The starting design is a helical minibinder of 90 residues that rests its first and third helices against a putative archaeal toxin of the PIN family, from a toxin-antitoxin system. Every structure and binding effect described here comes from computation, not experiment.

Target sequence: MGEKVVLDTNVLISAIGWDAKPEECLELALGEEIDAFATQSMIDEVSEVLEYDKFDFSEKEQQKFLEILVSEFLFISSEESIDKSQDPEDNKFLECAVSANADYIISGDSDLLELKEYENITIVKPQKFLELRGQE

Starting binder: SEERVEQYKNKAEVVYNLINKLVKKIRDEAEDDDDEEESDEIEEIVEELEEEEEELFKKMMKSEDVEELKKLFHELLNIFVELRELRRSL

Folding the sequences together gives this model.
Amino acid sequence: MGEKVVLDTNVLISAIGWDAKPEECLELALGEEIDAFATQSMIDEVSEVLEYDKFDFSEKEQQKFLEILVSEFLFISSEESIDKSQDPEDNKFLECAVSANADYIISGDSDLLELKEYENITIVKPQKFLELRGQE
Amino acid sequence: SEERVEQYKNKAEVVYNLINKLVKKIRDEAEDDDDEEESDEIEEIVEELEEEEEELFKKMMKSEDVEELKKLFHELLNIFVELRELRRSL
Repeated sequence: MGEKVVLDTNVLISAIGWDAKPEECLELALGEEIDAFATQSMIDEVSEVLEYDKFDFSEKEQQKFLEILVSEFLFISSEESIDKSQDPEDNKFLECAVSANADYIISGDSDLLELKEYENITIVKPQKFLELRGQE
Repeated sequence: SEERVEQYKNKAEVVYNLINKLVKKIRDEAEDDDDEEESDEIEEIVEELEEEEEELFKKMMKSEDVEELKKLFHELLNIFVELRELRRSL
């Protein structure tokens, strides 16, 4: 069983749009080399963000991505309320990671990255996550 | 396995909630449209899809068969797809 991870919204959006390192992280999850976890609130956020004009995703692109996420990710209920990030919208990733007993949160968000770790969960950028896996 | 059954039920709840949120958006957007005949047609489609969704969801929550759950989940996703296409037409 591979590493347990949580991918933040921006990493997911960048993965389908343009960014090779987030895309590589997502591909590991789709290939079942790592276990990517999500909650309802995380999927709700992705669904909303995909509609933002600045990304210019077609309805078909949005639909396919949502289908991939709901089909391929592992879903869990978050029972804890966590208020540790300076951005309250980021707390859902901490809550998911704690509930899943995740090894990593993969994020580009400075507020989450400033924590560096939370309850033995390591918070890293996509590039750093990939480097850590290569070292074993 | 029990883990795969549990995951399909978790996924069903996620899609069910996505559908309910989407239905609310469709109804709100259709009510803002001045074309009452079009709005009535949209509501009839939404009601039919909601009935199908409820039946599928109930079947999934009662099932312990991974192959049945996989089939039902794909049907539930098709309802989600149909609703997104309906919203796009607004």

Helix 1 of the binder runs from a target strand carrying Leu74 and Phe75 to a helical patch around the target's Gln40 and Ile43. Helix 3 follows the target helix spanning Glu59 to Ser71, with phenylalanines at one end of the contact and arginines at the other. Each step makes one swap in the parent sequence, meaning the best design so far.

## Step 1: V14F

The binder bearing V14F is predicted to stick to the target far worse than the parent sequence. Val14, on helix 1, nestles against the target's Gln40, Ile43 and Phe75. With phenylalanine there, no reliable bound arrangement emerges, perhaps because the ring needs more room than these neighbours leave.

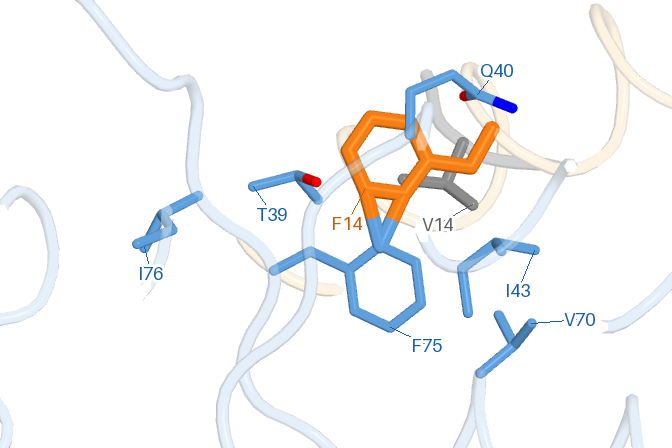
V14F beside target Gln40, Ile43 and Phe75, with the old side chain gray, the new one orange and target residues blue. Dashes in these pictures mark polar contacts in a single prediction; a bond that most other predictions lack is treated as absent in the text.

## Step 2: F73W

F73W renders the binder much less sticky in the prediction. The binder's Phe73, on helix 3, lies against the target's Val70 and Ser71. Tryptophan is also aromatic, but its double ring may fit this surface poorly, and the variant's placement becomes uncertain.

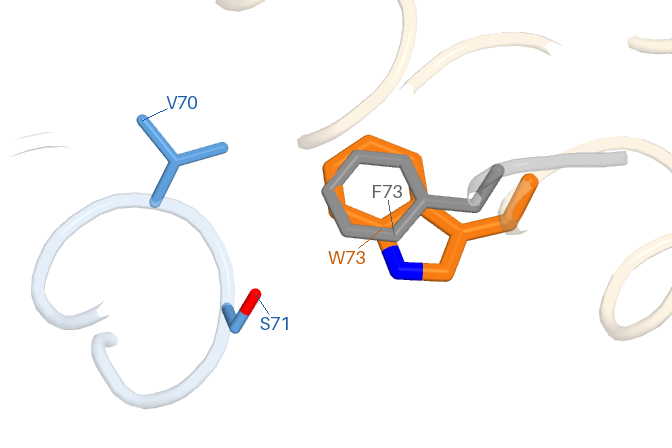
F73W with target Val70 and Ser71.

## Step 3: V14A

Incorporating V14A is expected to reduce affinity sharply, and no convincing complex is found. Alanine lacks the branching methyl groups that valine offers to the target's Gln40, Ile43 and Phe75. Although alanine favors helices, it probably leaves a gap here.

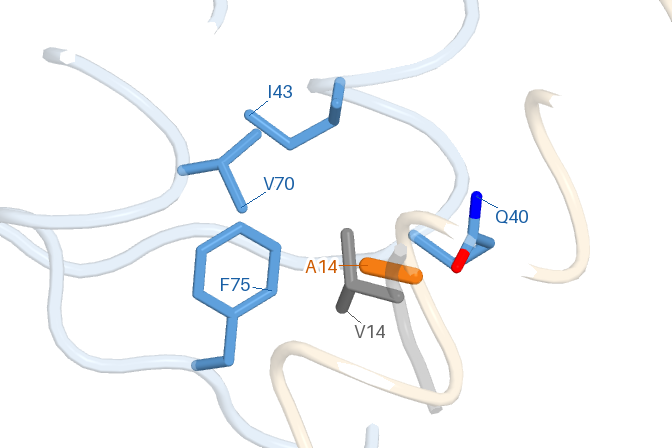
V14A among target Gln40, Ile43, Val70 and Phe75.

## Step 4: L18E

Comparing L18E with the parent sequence, the predicted advantage goes to the parent by a wide margin. Leu18, a turn along from Val14, makes a hydrophobic contact with the target's Ile43. Glutamate brings a charge that is costly to remove from water, a plausible reason why the variant cannot be placed with confidence.

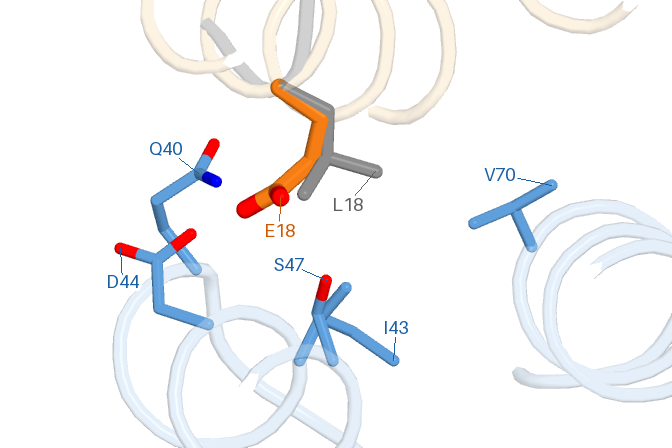
L18E laid onto the earlier design's pose, near target Ile43, Asp44 and Ser47.

## Step 5: Q7I

Computed affinity following Q7I turns out far lower. Gln7, early in helix 1, leans on the target's Leu74 and hydrogen bonds to the backbone of its Phe75. Isoleucine's side chain cannot form such a bond, which may explain why the binding mode is left unresolved.

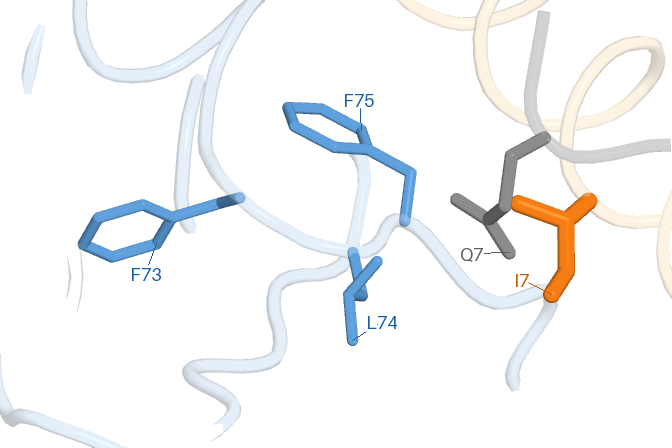
Q7I beside target Phe73, Leu74 and Phe75.

## Step 6: V14Q

The binder with V14Q is predicted to underperform the parent sequence badly. Glutamine is longer and more polar than valine, and probably makes a poor partner for the target's Ile43 and Phe75. The target's Gln40 could in principle share a hydrogen bond with it, but no dependable complex appears.

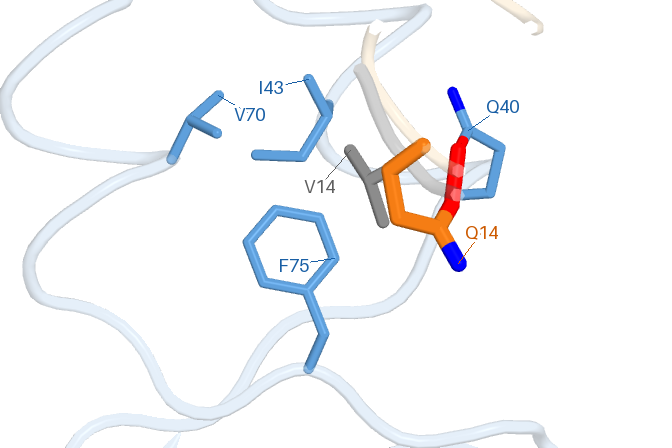
V14Q with target Gln40, Ile43 and Phe75.

## Step 7: F73E

Carrying F73E, the binder sticks less well than the parent sequence in the model, and its position is unclear. A carboxylate replaces the ring that covered the target's Val70 and Ser71. Taken with the tryptophan result, this suggests that the site prefers a nonpolar group of about phenylalanine's size.

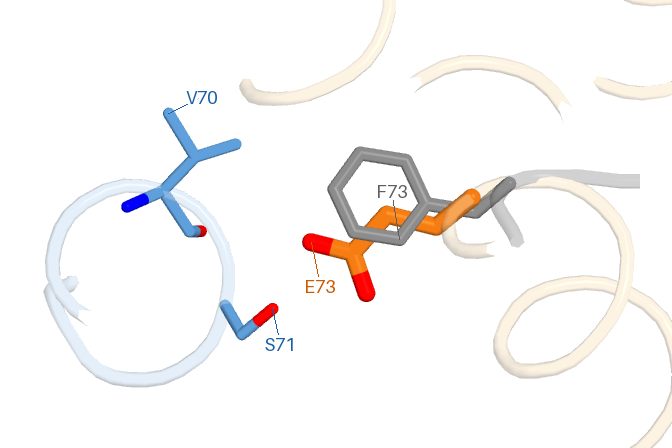
F73E next to target Val70 and Ser71.

## Step 8: E85V

E85V makes the binder far less sticky by prediction, with no trustworthy pose. Glu85, late in helix 3, only grazes the target's Gln63, so the contacts do not explain the loss. One possibility is that valine, which branches close to the backbone, unsettles the helix.

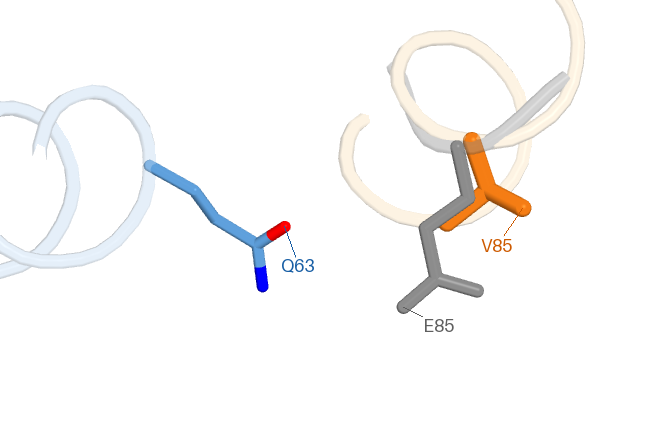
E85V near target Gln63.

## Step 9: V14S

Introducing V14S should, by the calculation, cut affinity steeply. Serine is small and polar, so it probably both underfills the space between the target's Gln40, Ile43 and Phe75 and matches its oily character poorly. The model settles on no clear way to dock it.

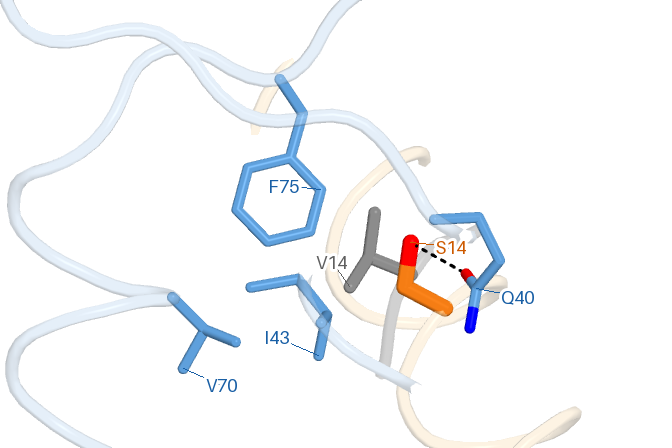
V14S among target Gln40, Ile43 and Phe75.

## Step 10: N10L

N10L against the parent sequence gives a predicted advantage to the variant. Asn10, on helix 1, touches the target's Phe75 and hydrogen bonds to its backbone. Leucine gives up the bond but keeps the packing, and its hydrocarbon side chain plausibly suits the aromatic ring better.

Elsewhere, the binder's Lys11 gains contact with target Val70, and its Asn17 forms a hydrogen bond to target Asp44, so the benefit may be spread along the helix. N10L is carried forward.

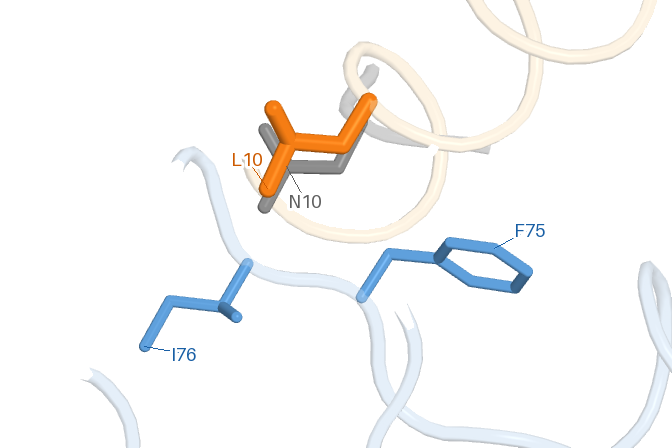
N10L beside target Phe75 and Ile76.

## Step 11: L18D

After L18D, modelled affinity comes out much lower, and the complex is poorly defined. Aspartate replaces leucine's hydrophobic contact with target Ile43 by a short, charged group. As with glutamate, the target's nearby Asp44 may add repulsion.

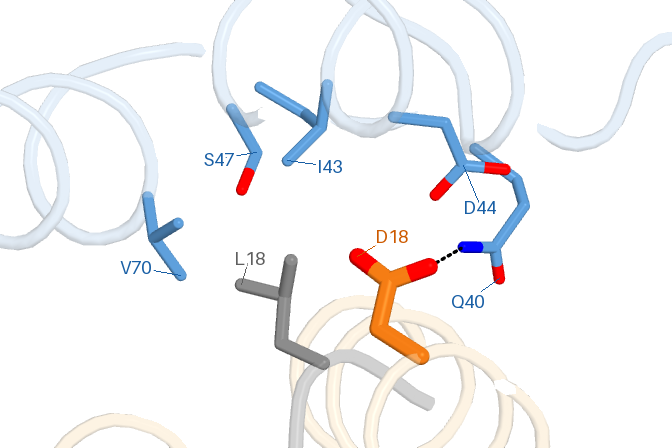
L18D near target Ile43, Asp44 and Ser47.

## Step 12: R84Q

The binder with R84Q falls far short of the parent sequence in predicted binding. Arg84, on helix 3, forms a salt bridge with the target's Glu59, hydrogen bonds to its Gln62 and rests on its Gln63. Glutamine is shorter and neutral, and may be unable to span this patch. Without a credible pose, we cannot tell which interaction is missed most.

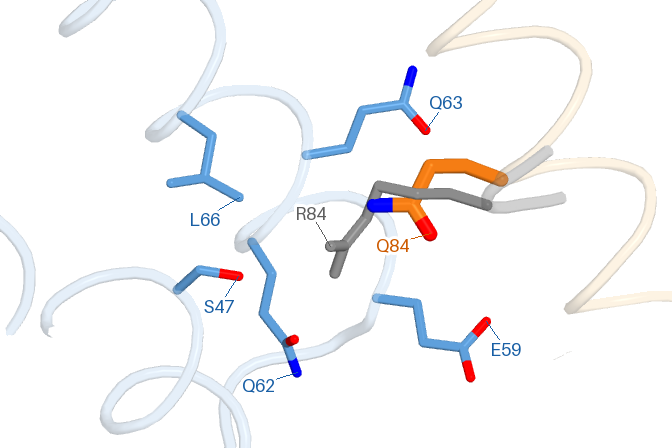
R84Q with target Glu59, Gln62 and Gln63.

## Step 13: K11V

With K11V, the binder is expected to hold the target far more weakly than the parent sequence does. Lys11, on helix 1, lies across the target's Val70 and Phe75 and hydrogen bonds to the backbone of its Ser71. Lysine offers a long nonpolar stem with a polar tip. Valine has neither the reach nor the tip, which may be why docking becomes doubtful.

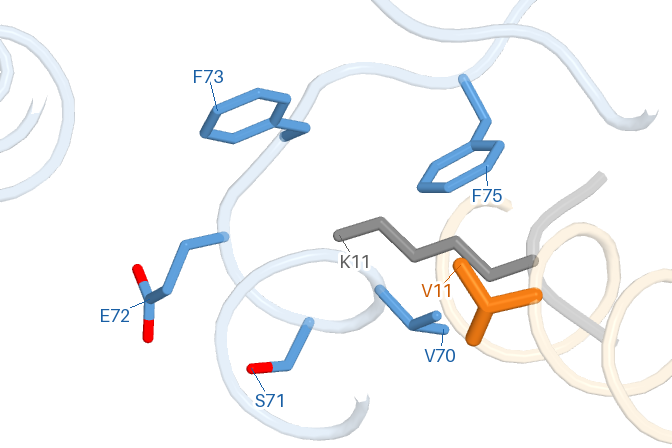
K11V beside target Val70, Ser71 and Phe75.

## Step 14: V15L

V15L renders the binder stickier in the model. By now Val15, on helix 1, only brushes the target's Val70, and leucine makes no lasting target contact at all. The new interactions are elsewhere: binder Leu10 reaches target Ser77, and binder Arg87 forms a salt bridge with target Glu59.

The effect therefore looks indirect. Leucine generally suits helices better than valine and may steady or slightly reposition this one. V15L joins N10L in the parent sequence.

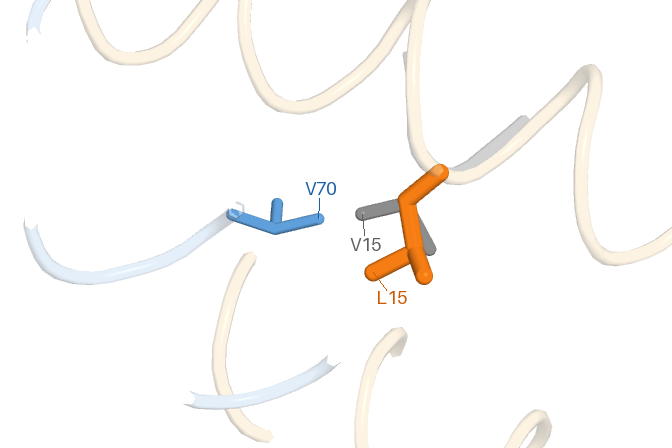
V15L near target Val70.

## Step 15: L18Y

Incorporating L18Y is predicted to lower affinity greatly, leaving no well-supported complex. Tyrosine puts a rigid ring and a hydroxyl where leucine met the target's Ile43. Together with the acidic swaps, this suggests that the position needs a moderately sized aliphatic side chain.

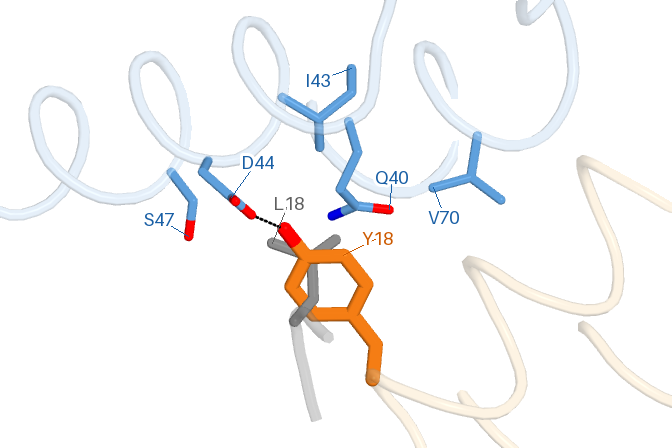
L18Y with target Gln40, Ile43 and Asp44.

## Step 16: V14L

Between V14L and the parent sequence, computed binding strongly favors the parent. Leucine is as nonpolar as valine, but is a carbon larger and branches farther out, and even this modest change leaves the pose undetermined. Since smaller, larger and polar replacements all fare poorly, the target's Gln40, Ile43 and Phe75 appear to select closely for shape.

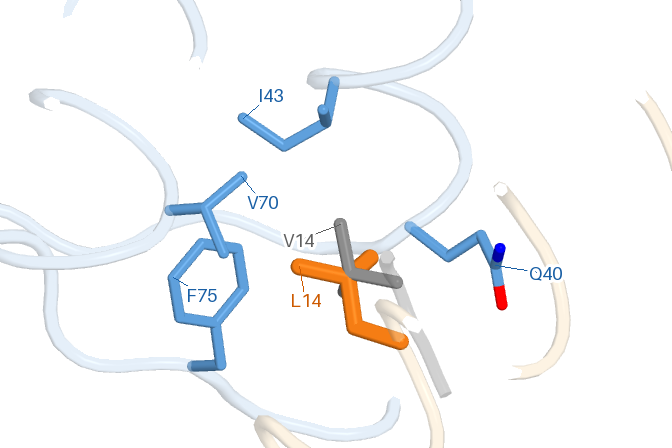
V14L among target Gln40, Ile43, Val70 and Phe75.

## Step 17: R84F

Predicted affinity following R84F turns out higher. Phenylalanine surrenders arginine's salt bridge to target Glu59 and hydrogen bond to target Gln62, and instead packs against Glu59, Gln62 and Gln63 together. Farther away, binder Leu10 loses touch with target Ser77.

Glutamate and glutamine have nonpolar stems on which a ring can lie. Recalling R84Q, we can infer that covering this patch with a large side chain matters more than carrying a charge. R84F is kept alongside N10L and V15L.

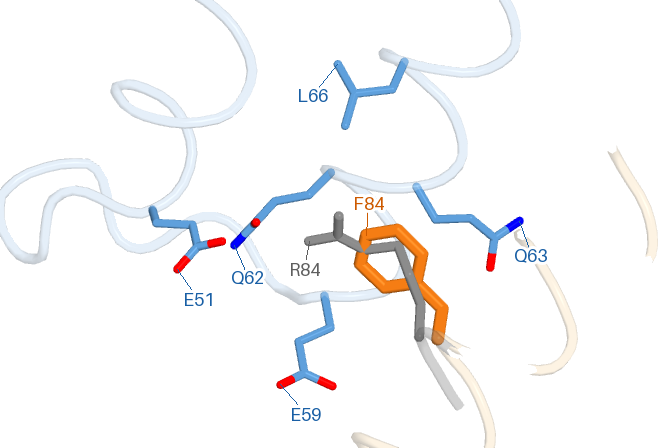
R84F beside target Glu59, Gln62 and Gln63.

## Step 18: F80Y

The binder with F80Y underperforms the parent sequence in the prediction. Phe80, on helix 3, sits against the target's Leu66 and Glu67, whereas tyrosine only skims its Gln63 and Leu66. Binder Val81 also loses its contact with target Gln63. The added hydroxyl seems to disturb the local fit, and a new salt bridge from binder Glu85 to target Lys60 does not make up for it.

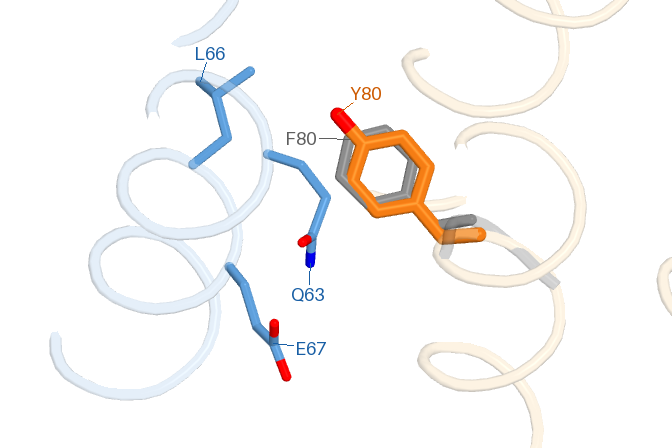
F80Y with target Gln63, Leu66 and Glu67.

## Step 19: Q7Y

The binder bearing Q7Y is modelled as sticking far worse than the parent sequence. Tyrosine still touches the target's Leu74 but loses glutamine's packing on Phe75 and its hydrogen bond to that residue's backbone. Binder Lys11 also trades its packing on target Phe75 for packing on Ser71. As with isoleucine, a side chain lacking glutamine's amide seems unable to anchor helix 1 to the strand.

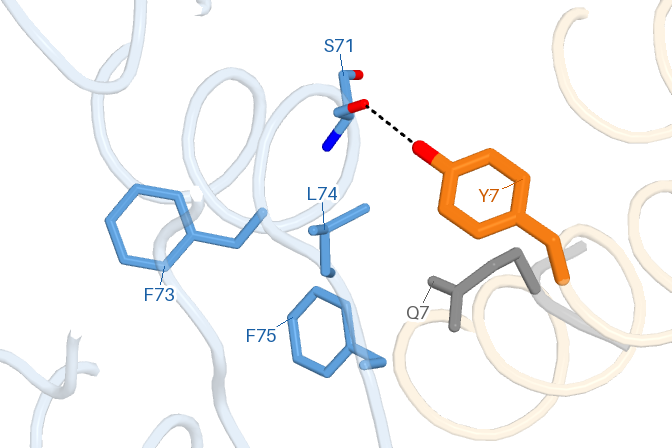
Q7Y beside target Ser71, Leu74 and Phe75.

## The resulting design

The best design combines N10L, V15L and R84F. It is predicted to bind far better than the start, and its interface is modelled with confidence.

Final binder: SEERVEQYKLKAEVLYNLINKLVKKIRDEAEDDDDEEESDEIEEIVEELEEEEEELFKKMMKSEDVEELKKLFHELLNIFVELFELRRSL

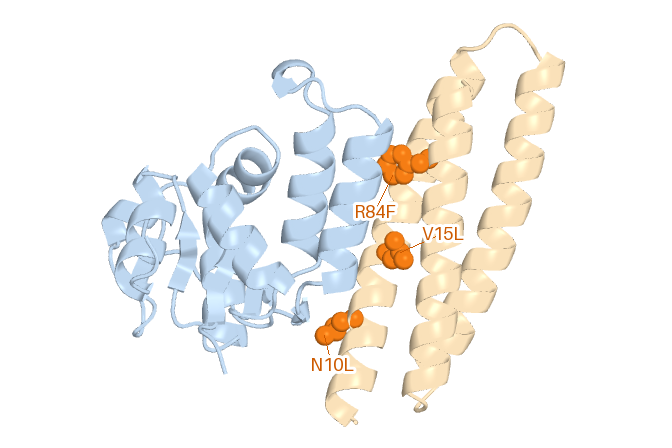
The final complex, with the target pale blue, the binder pale orange and the side chains that differ from the start as orange spheres.

## What the target wants

On binder helix 1, the predictions favor closely fitted nonpolar side chains: Val14 against target Gln40, Ile43 and Phe75, Leu18 against target Ile43, and Leu10 against target Phe75 and Ile76. They also favor Gln7 and Lys11, which combine packing with hydrogen bonds to the target backbone. Leucine is preferred at binder position 15, apparently for indirect reasons.

On helix 3, they favor phenylalanine at binder positions 73, 80 and 84, covering the target helix from Ser71 back to Glu59. Polar contacts complete the modelled interface, though their individual worth is untested: binder Asn17 and Lys21 meet target Asp44, while binder Lys25 and Arg87 meet target Glu51.

The predictions argue against resizing Val14 or making it polar, putting acids or tyrosine at position 18, and replacing Gln7 or Lys11 with side chains that lose their backbone bonds. They also disfavor tryptophan or glutamate at 73, tyrosine at 80, glutamine at 84 and valine at 85. Added hydrophobicity appears to help only where its shape fits the target.